# Reading an antibody interface on archaeal Pcc1

The starting design was an antibody Fv, made of heavy (HC) and light (LC) variable domains and modelled against the archaeal transcription factor Pcc1.

Target sequence: MSQNNSFSIKSIIELQFKTSQIRDISYNSFLPEFTKLQTKRSEVYMEKKDDSTIVFKIKSNDITAFRASINEIISFGKVIDNTLRIVDNS

Starting design: VH: QVQLVESGGGLVQPGGSLRLSCAASGFTSVGGPRSWVRQAPGKGLEWVSAINFSGGNIYYADSVKGRFTISRDNSKNTLYLQMNSLRAEDTAVYYCARILYDEVDPTGLDVWGQGTLVTVSS VL: QSALTQPASVSGSPGQSITISCTGTSSDVEGYKYISWYQQHPGKAPKLMIYGASTRPSGVSNRFSGSKSGNTASLTISGLQAGDEADYYCSSTDEDTAVTVFGTGTKVEIK

Here is the predicted structure of the unmutated complex.
């Protein structure tokens, strides 16, 4: 009940993909990991935009929480990139 | 076909309990907060509660604090409202709704379910 | 907490323009920069018509317009049609908490 929910940093991150197929694969790969993007100090929203974009909308308590959120998105991107290479090589 | 579908409404006696569910499907987004709004027969809209995606930020209208509990199960895309110590004035159609974000700020409720009726009567 | 006041009813003739007011305290309207308007036909769920005080969602007719000045938000419906006969609610939303307050509601009648 007495949770402090003040957010100092609001950010939008767009990931542009070469094709809608790659975008959709990437979005579906983010979904099972999405809960890990949420922390007590950051709220994250993710949506498909246009044919080729994923948008993340992030509210963070401070710069440290913001950097943590970005690092998580980068880490998930590495997993997705590895998955896409496996699909391409099959 | 973005849809929200409420269920669990019905007739209950004063002092009783009821649990509402709201199943979501067809969304091209994830992570947004969800809200319950009610409307007593012949009356206006009354915001009841909201919850963020993680469940870490929860807010209630004063009229329901201590009696209602909002929760969500993100693995099932389902929102819940546990209603305890029900009173006659809780009689209403209960809607679940998605909060629209303009950039990073919540702005309005852009997707609504059809509602589920809760009647509290002896 | 239900501090947004609307007229109980507004009426107009087909083709006319009408305006619905939504008035609150400074903290309800001024402090909540995201004002929304909803249309509700009998037996149906509300439909978002305006958000951010003046922005129309995709699929909403440009006959609907919104504005905000001081403690008053306004919804204007131009070119009134029979399908516009419904209840209309304003709301204000706290940008940090998403706590929402609805207006008292206005019935629009077409003569």
């Amino acid at each position: 009940m007495s949770q402090n929910n003040s957010f100092s940093i609001k950010s939008i991150i767009e990931l542009q993909f070469k094709t809608s197929q790659i975008r959709d694969i990437s979005y579906n790969s983010f979904l099972p990991e999405f809960t890990k993007l949420q922390t007590k100090r950051s709220e994250v929203y993710m949506e498909k935009k246009d044919d080729s974009t994923i948008v993340f909308k992030i509210k963070s308590n401070d710069i440290t929480a913001f950097r943590a959120s970005i690092n998580e998105i980068i880490s998930f991107g590495k997993v997705i990139d590895n998955t896409l290479r496996i699909v391409d090589n099959s | 076909q973005v849809q929200l579908v409420e269920s669990g409404g019905g007739l209950v006696q004063p002092g009783g309990s009821l649990r509402l569910s709201c199943a979501a499907s067809g969304f091209t987004s994830v992570g947004g907060p969800r809200s319950w709004v009610r409307q007593a027969p012949g009356k206006g809209l009354e915001w009841v509660s909201a919850i963020n995606f993680s469940g870490g930020n929860i807010y209630y209208a004063d009229s329901v604090k201590g009696r209602f509990t909002i929760s969500r199960d993100n693995s099932k895309n389902t929102l819940y409202l546990q209603m305890n110590s029900l009173r006659a004035e809780d009689t209403a159609v209960y809607y679940c709704a998605r909060i629209l974000y303009d950039e990073v700020d919540p702005t309005g409720l852009d997707v609504w379910g059809q509602g589920t009726l809760v009647t509290v009567s002896s | 907490q239900s501090a947004l006041t609307q007229p109980a009813s507004v009426s107009g003739s087909p083709g006319q323009s009408i305006t619905i007011s939504c008035t609150g305290t400074s903290s309800d309207v001024e402090g909540y920069k995201y004002i929304s308007w909803y249309q509700q036909h009998p037996g149906k769920a509300p439909k978002l018509m305006i958000y951010g005080a003046s922005t129309r969602p995709s699929g909403v007719s440009n006959r609907f317009s919104g504005s905000k000045s001081g403690n008053t938000a306004s919804l204007t419906i131009s070119g009134l049609q029979a399908g516009d006969e419904a209840d209309y609610y304003c709301s204000s939303t706290d940008e940090d908490t998403a706590v929402t307050v609805f207006g008292t509601g206005t019935k629009v009648e077409i003569k």

Numbering is sequential along each chain rather than by an antibody scheme, and binder residues carry an HC or LC label. All structures and binding outcomes here were computational estimates, and none was measured.

The design sat on its heavy-chain loops. CDR-H1 made backbone hydrogen bonds to target Y27, M46 and K48 and reached the helical residues L31 and F34. CDR-H2 met target N5, F34, Q38 and E43, while CDR-H3 lay across the strand residues K10, I12, K57 and K59. This design was the initial running best.

## 1. HC S29V

HC S29, in CDR-H1, hydrogen-bonded to target Y45 and rested against Y45 and E47. The predicted effect of valine on affinity was a decline from the running best. The variant could not be placed reliably on the target. Valine lacks the hydroxyl and adds a branch, and either may have disturbed the fit against this strand.

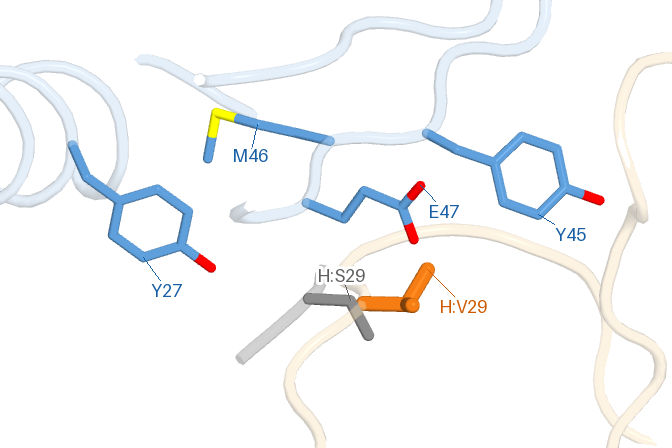
HC S29V is shown near target Y27, Y45, M46 and E47, with the old side chain gray, the new one orange and target residues blue. In every panel, a dashed line is a polar contact in that particular model; only those that persist from model to model count as bonds in the text.

## 2. HC F53Y + HC Y59Q

In CDR-H2, HC F53 lay against target F34 and Q38, while HC Y59 only grazed target N5. By the model's reckoning, this variant was about as good a binder as the running best, which stayed in place. The tyrosine kept both ring contacts, and the glutamine found no lasting partner. HC Y101 gained a backbone hydrogen bond to target K57 while HC N57 lost its bond to target E43, perhaps an even trade.

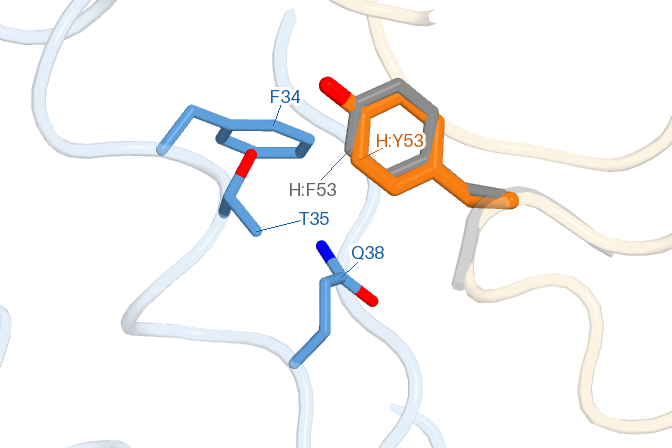
HC F53Y is shown with target F34, T35 and Q38.

## 3. HC T28F

HC T28 made backbone hydrogen bonds with target Y27 and K48 and leaned on K48. Versus the running best, T28F was predicted to bind far worse. No dependable binding pose emerged. Phenylalanine has the same backbone groups, so its bulk probably kept the loop from approaching closely enough to use them.

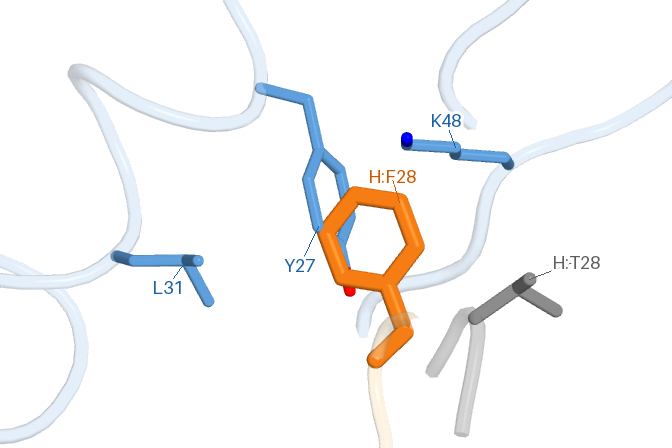
HC T28F, laid onto the earlier design's pose, is shown with target Y27, L31 and K48.

## 4. HC F53M

Methionine replaced the HC F53 ring that contacted target F34 and Q38. In our computational screen, this was predicted to weaken binding greatly, and the variant's position on the target became uncertain. Since tyrosine had been tolerated, the site seemed to favor a flat, rigid ring over a flexible hydrophobic chain.

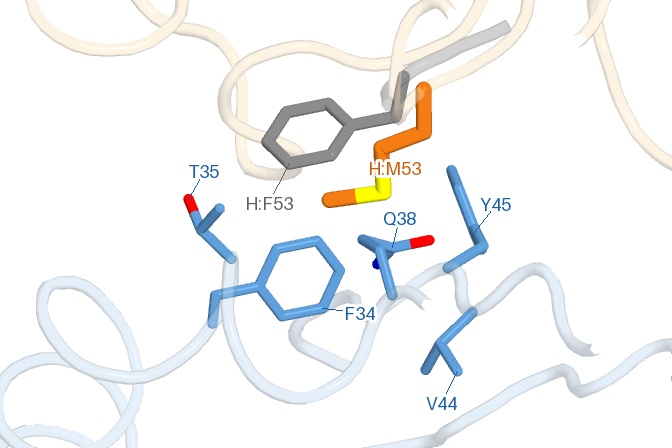
HC F53M, laid onto the earlier design's pose, is shown with target F34, T35, Q38, V44 and Y45.

## 5. HC G31V

HC G31, in CDR-H1, only brushed target F34, V44 and Y45. The computed verdict on G31V was sharply reduced binding. The model found no convincing arrangement for the complex. A glycine with little contact can still matter: it may leave room for a close approach, or allow a backbone bend that other residues resist.

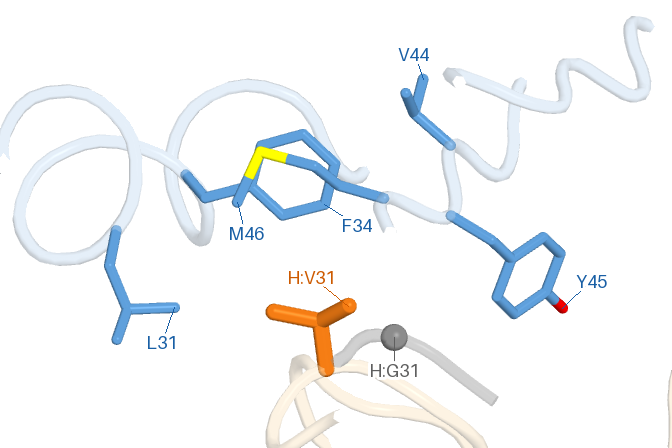
HC G31V is shown with target L31, F34, V44, Y45 and M46.

## 6. HC N52S

HC N52, in CDR-H2, sat against target E43 and hydrogen-bonded to it. On the target, N52S was a probable impairment, according to the prediction. Its pose was too uncertain to read contacts from. Serine can also donate a hydrogen bond, but may have been too short to reach the carboxylate.

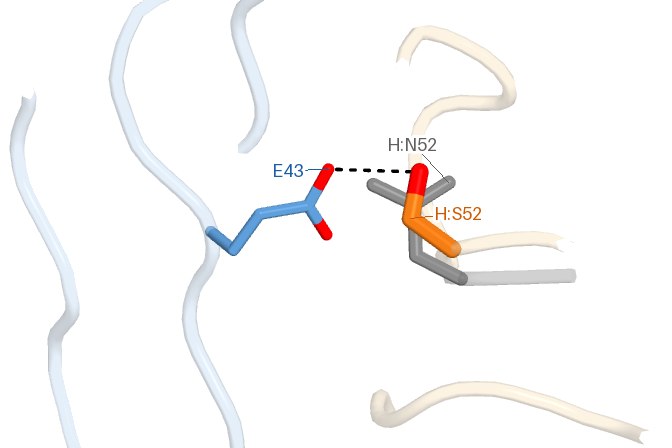
HC N52S is shown with target E43.

## 7. HC Y101L

HC Y101, in CDR-H3, made only glancing contact with target K57. The predicted affinity with leucine was an improvement over the running best, and the change was carried forward. HC L101 nestled against target Y45 and formed a backbone hydrogen bond to K57. The smaller aliphatic side chain plausibly let the loop settle onto the strands.

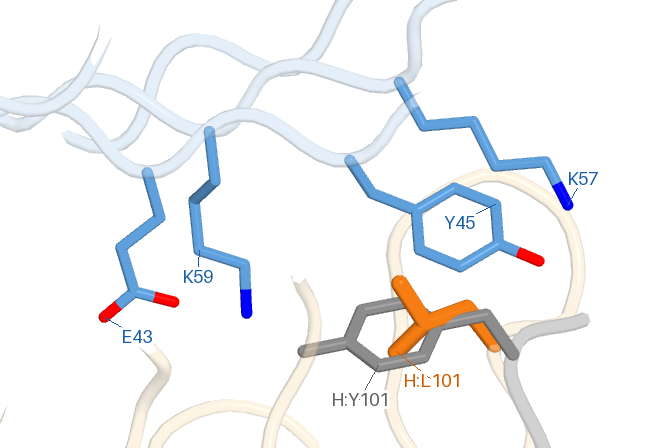
HC Y101L is shown with target E43, Y45, K57 and K59.

## 8. HC N52H + HC N57F

Both CDR-H2 asparagines hydrogen-bonded to target E43, and HC N52 also pressed against it. By the model's reckoning, the variant was a weaker binder than the running best. Histidine preserved both interactions at its position, whereas phenylalanine gave up the bond and lay against target F7 and K40. Losing a donor to E43 may have outweighed the new packing, though neither change was tested alone.

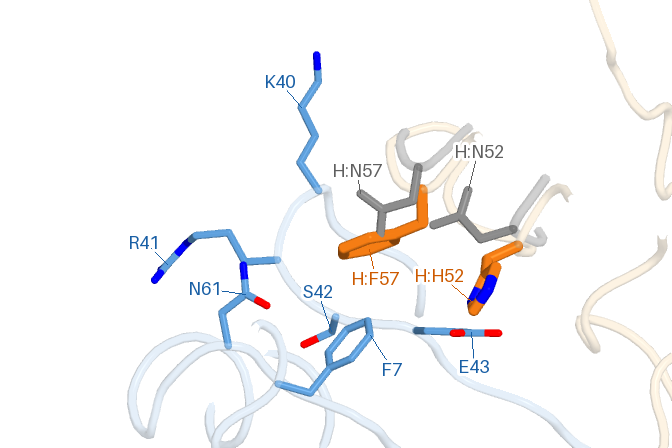
HC N52H + HC N57F is shown with target F7, K40, R41, S42, E43 and N61.

## 9. HC E103G

HC E103, in CDR-H3, touched target I12 and made a backbone hydrogen bond to target K57. Versus the running best, E103G was predicted to bind better, and it was kept. Glycine retained the backbone bond but lost the I12 contact, and LC E95 lost a backbone bond to target K59. These losses did not explain the gain. Removing a charge from beside hydrophobic I12, or freeing the loop, may have helped.

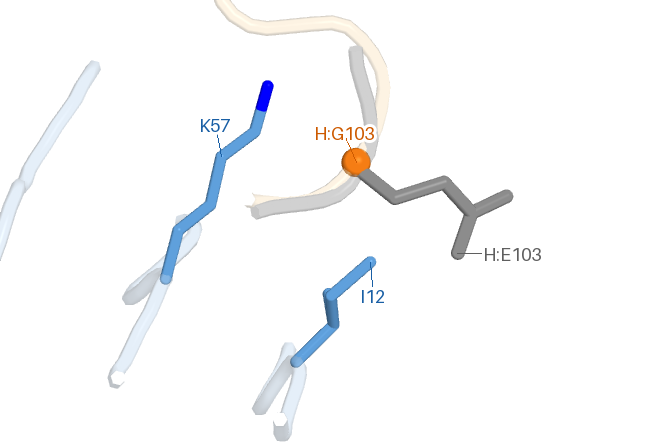
HC E103G is shown with target I12 and K57.

## 10. HC S29G + LC E95A

HC S29 rested on target Y45 and E47, and LC E95, in CDR-L3, formed a salt bridge with target K10. In our computational screen, the pair was predicted to weaken binding. Glycine only skimmed the surface, and alanine had a backbone hydrogen bond to target K59 in place of the salt bridge. HC V104 gained contact with target I58, while HC T28 lost its packing against target K48. Either change could have been costly, since each removed a side-chain interaction.

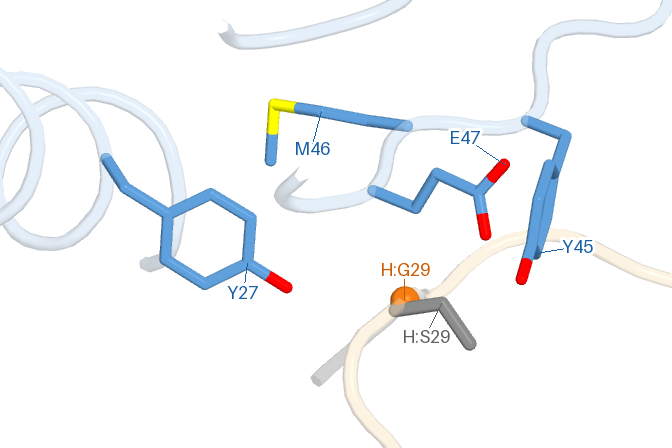
HC S29G is shown with target Y27, Y45, M46 and E47.

## 11. LC D96N

LC D96, in CDR-L3, lay at the fringe of target K10 and K59. The computed verdict on D96N was reduced binding. Asparagine made only faint contact with target N5 and K59, and HC T28 again lost its packing against target K48. The acid may have attracted the lysines even without a close salt bridge.

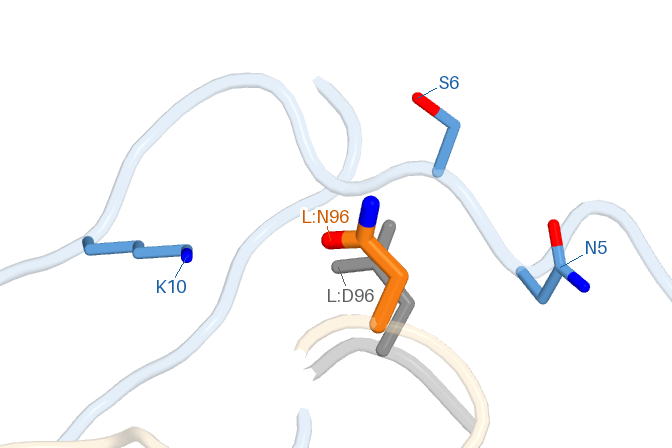
LC D96N is shown with target N5, S6 and K10.

## 12. HC G32R + HC P106R

HC G32, in CDR-H1, grazed target Y45, and HC P106, in CDR-H3, had no consistent target contact. The model rated these two arginines a probable impairment on the target. Yet HC R32 formed a salt bridge with target E47, while HC R106 stayed unengaged. LC E95 gained a backbone bond to target K59, and LC D96 gained a salt bridge to K59 and contact with target F7. The contacts did not account for the decline, but replacing glycine and proline may have strained the loops.

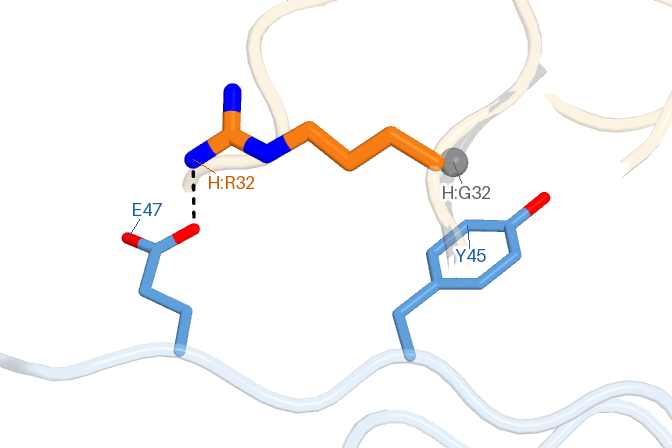
HC G32R is shown with target Y45 and E47.

## 13. HC G56D + HC V104T

HC G56, in CDR-H2, had no regular partner, while HC V104 lay against target K10, K57 and K59. Affinity was predicted to improve over the running best, and both changes were carried forward. Threonine kept the same contacts, and its hydroxyl may have suited the lysine-rich surface. The aspartate sat near target E43, a normally unfavorable pairing of like charges. The contacts offered no clear explanation, and neither change could be credited alone.

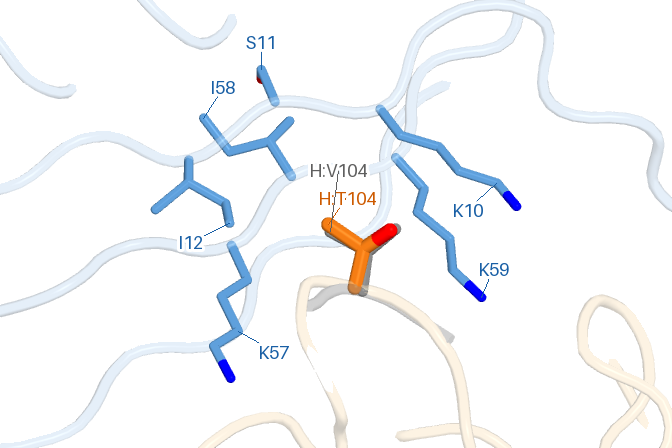
HC V104T is shown with target K10, S11, I12, K57, I58 and K59.

## 14. HC N52D + HC I58L

HC N52 still touched and hydrogen-bonded to target E43, while HC I58, also in CDR-H2, had no stable target contact. By the model's reckoning, the variant was a much weaker binder than the running best. Leucine remained unengaged, and aspartate sat against E43 without the hydrogen bond. HC D56 gained contact with target K40, and LC D96 a backbone bond to target K59. Swapping a donor for another acid beside E43 was the likeliest cause, though it was not isolated.

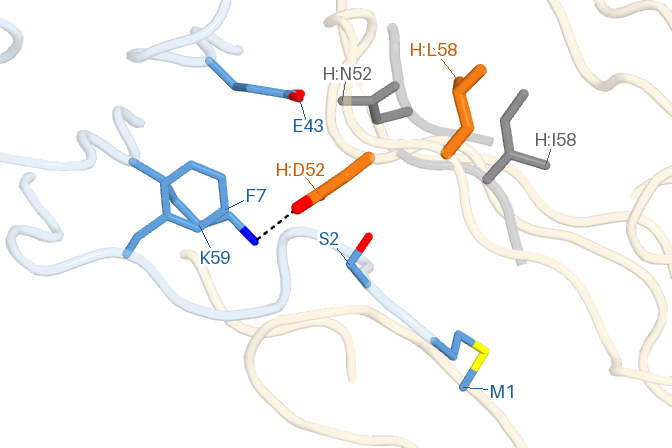
HC N52D + HC I58L is shown with target M1, S2, F7, E43 and K59.

## 15. HC G31M + HC N57T

HC G31 lightly touched target F34, V44 and Y45, and HC N57 hydrogen-bonded to target N5 and E43. Versus the running best, this pair was predicted to bind far worse. No trustworthy pose was obtained. The result echoed HC G31V and fitted a need for glycine there, although shortening HC N57 may also have contributed.

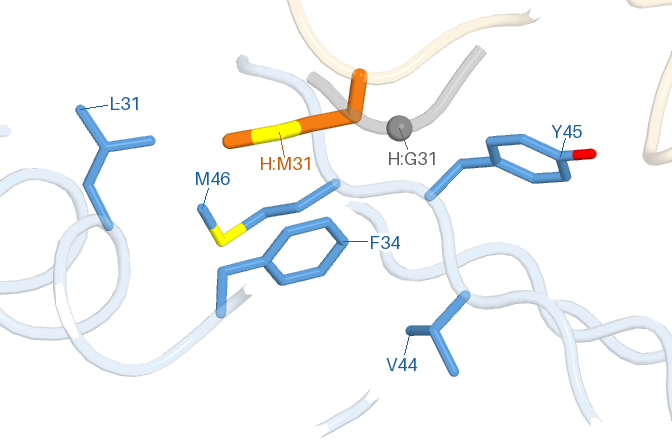
HC G31M is shown with target L31, F34, V44, Y45 and M46.

## 16. HC F53Y

Tyrosine, this time on its own, replaced the HC F53 ring beside target F34 and Q38. In our computational screen, it was predicted to leave binding about unchanged, so phenylalanine stayed. Both contacts persisted, suggesting that the ring did the work and the hydroxyl added little.

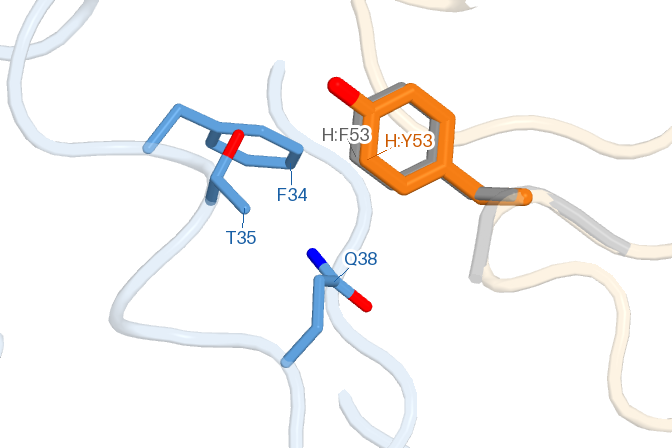
HC F53Y is shown with target F34, T35 and Q38.

## 17. HC P33Y + LC G31R

Neither HC P33, in CDR-H1, nor LC G31, in CDR-L1, was in sustained contact with the target. The computed verdict on the pair was improved binding, and it became the running best. HC Y33 hydrogen-bonded to target E43, while LC R31 found no steady partner. The added neutral donor was the more evident explanation, but an indirect effect of the arginine could not be excluded.

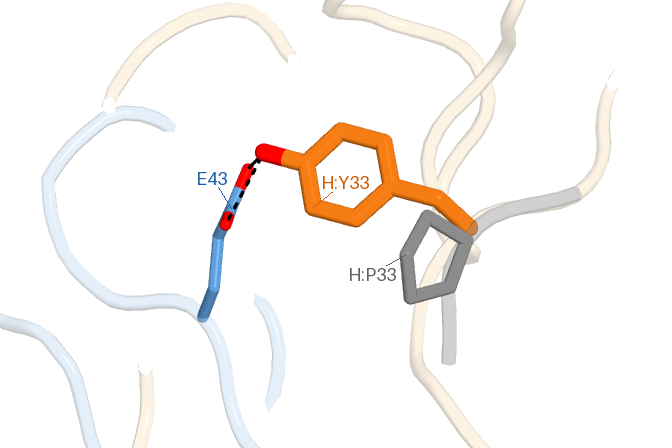
HC P33Y is shown with target E43.

## 18. HC V30L

HC V30 fitted against target L31, F34 and M46 and shared a backbone hydrogen bond with M46. On the target, V30L was predicted to be a probable impairment. Leucine kept all these interactions, and LC D96 gained packing and a hydrogen bond with target S6, so the contacts left the decline unexplained. The longer side chain may simply have fitted less comfortably.

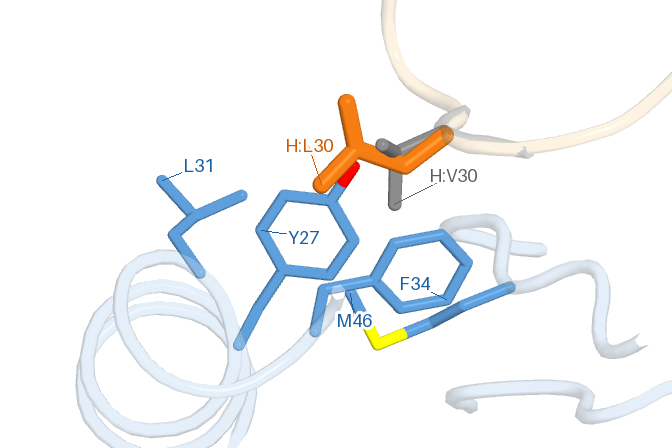
HC V30L is shown with target Y27, L31, F34 and M46.

## What Pcc1 wants from a binder

The overall best was variant 17, which had accumulated HC P33Y + HC G56D + HC Y101L + HC E103G + HC V104T + LC G31R. It was predicted to bind far better than the start, and its interface was modelled with confidence.

Final design: VH: QVQLVESGGGLVQPGGSLRLSCAASGFTSVGGYRSWVRQAPGKGLEWVSAINFSGDNIYYADSVKGRFTISRDNSKNTLYLQMNSLRAEDTAVYYCARILLDGTDPTGLDVWGQGTLVTVSS VL: QSALTQPASVSGSPGQSITISCTGTSSDVERYKYISWYQQHPGKAPKLMIYGASTRPSGVSNRFSGSKSGNTASLTISGLQAGDEADYYCSSTDEDTAVTVFGTGTKVEIK

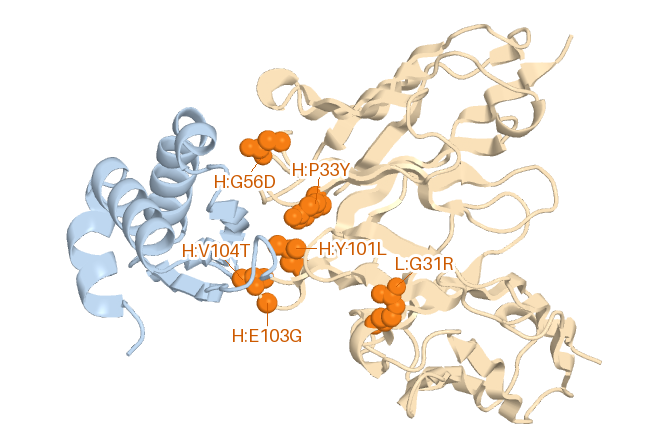
The whole final complex is shown with the target pale blue, the binder pale orange and the side chains that differ from the start as orange spheres.

The predictions favored a compact CDR-H1 against the target's helix and strand. That meant small polar residues at HC T28 and HC S29, valine at HC V30 against target L31, F34 and M46, and glycine at HC G31. Beside target F34 and Q38, HC position 53 called for an aromatic ring, either phenylalanine or tyrosine.

Around target E43, they favored neutral hydrogen-bond donors of suitable reach: HC N52, HC N57 and probably HC Y33. Across target Y45 and K57, they favored leucine at HC position 101 and glycine at HC position 103, whose backbone bonded to K57. The lysine patch around target K10 and K59 appeared to suit HC T104 and the acids HC D105, LC E95 and LC D96, although only LC D96 was tested alone.

The predictions argued against enlarging HC positions 28 through 31, removing the ring at HC position 53, placing an acid at HC position 52, or neutralizing the CDR-L3 acids. They also argued against judging a change by new contacts alone, since an added salt bridge could accompany weaker predicted binding.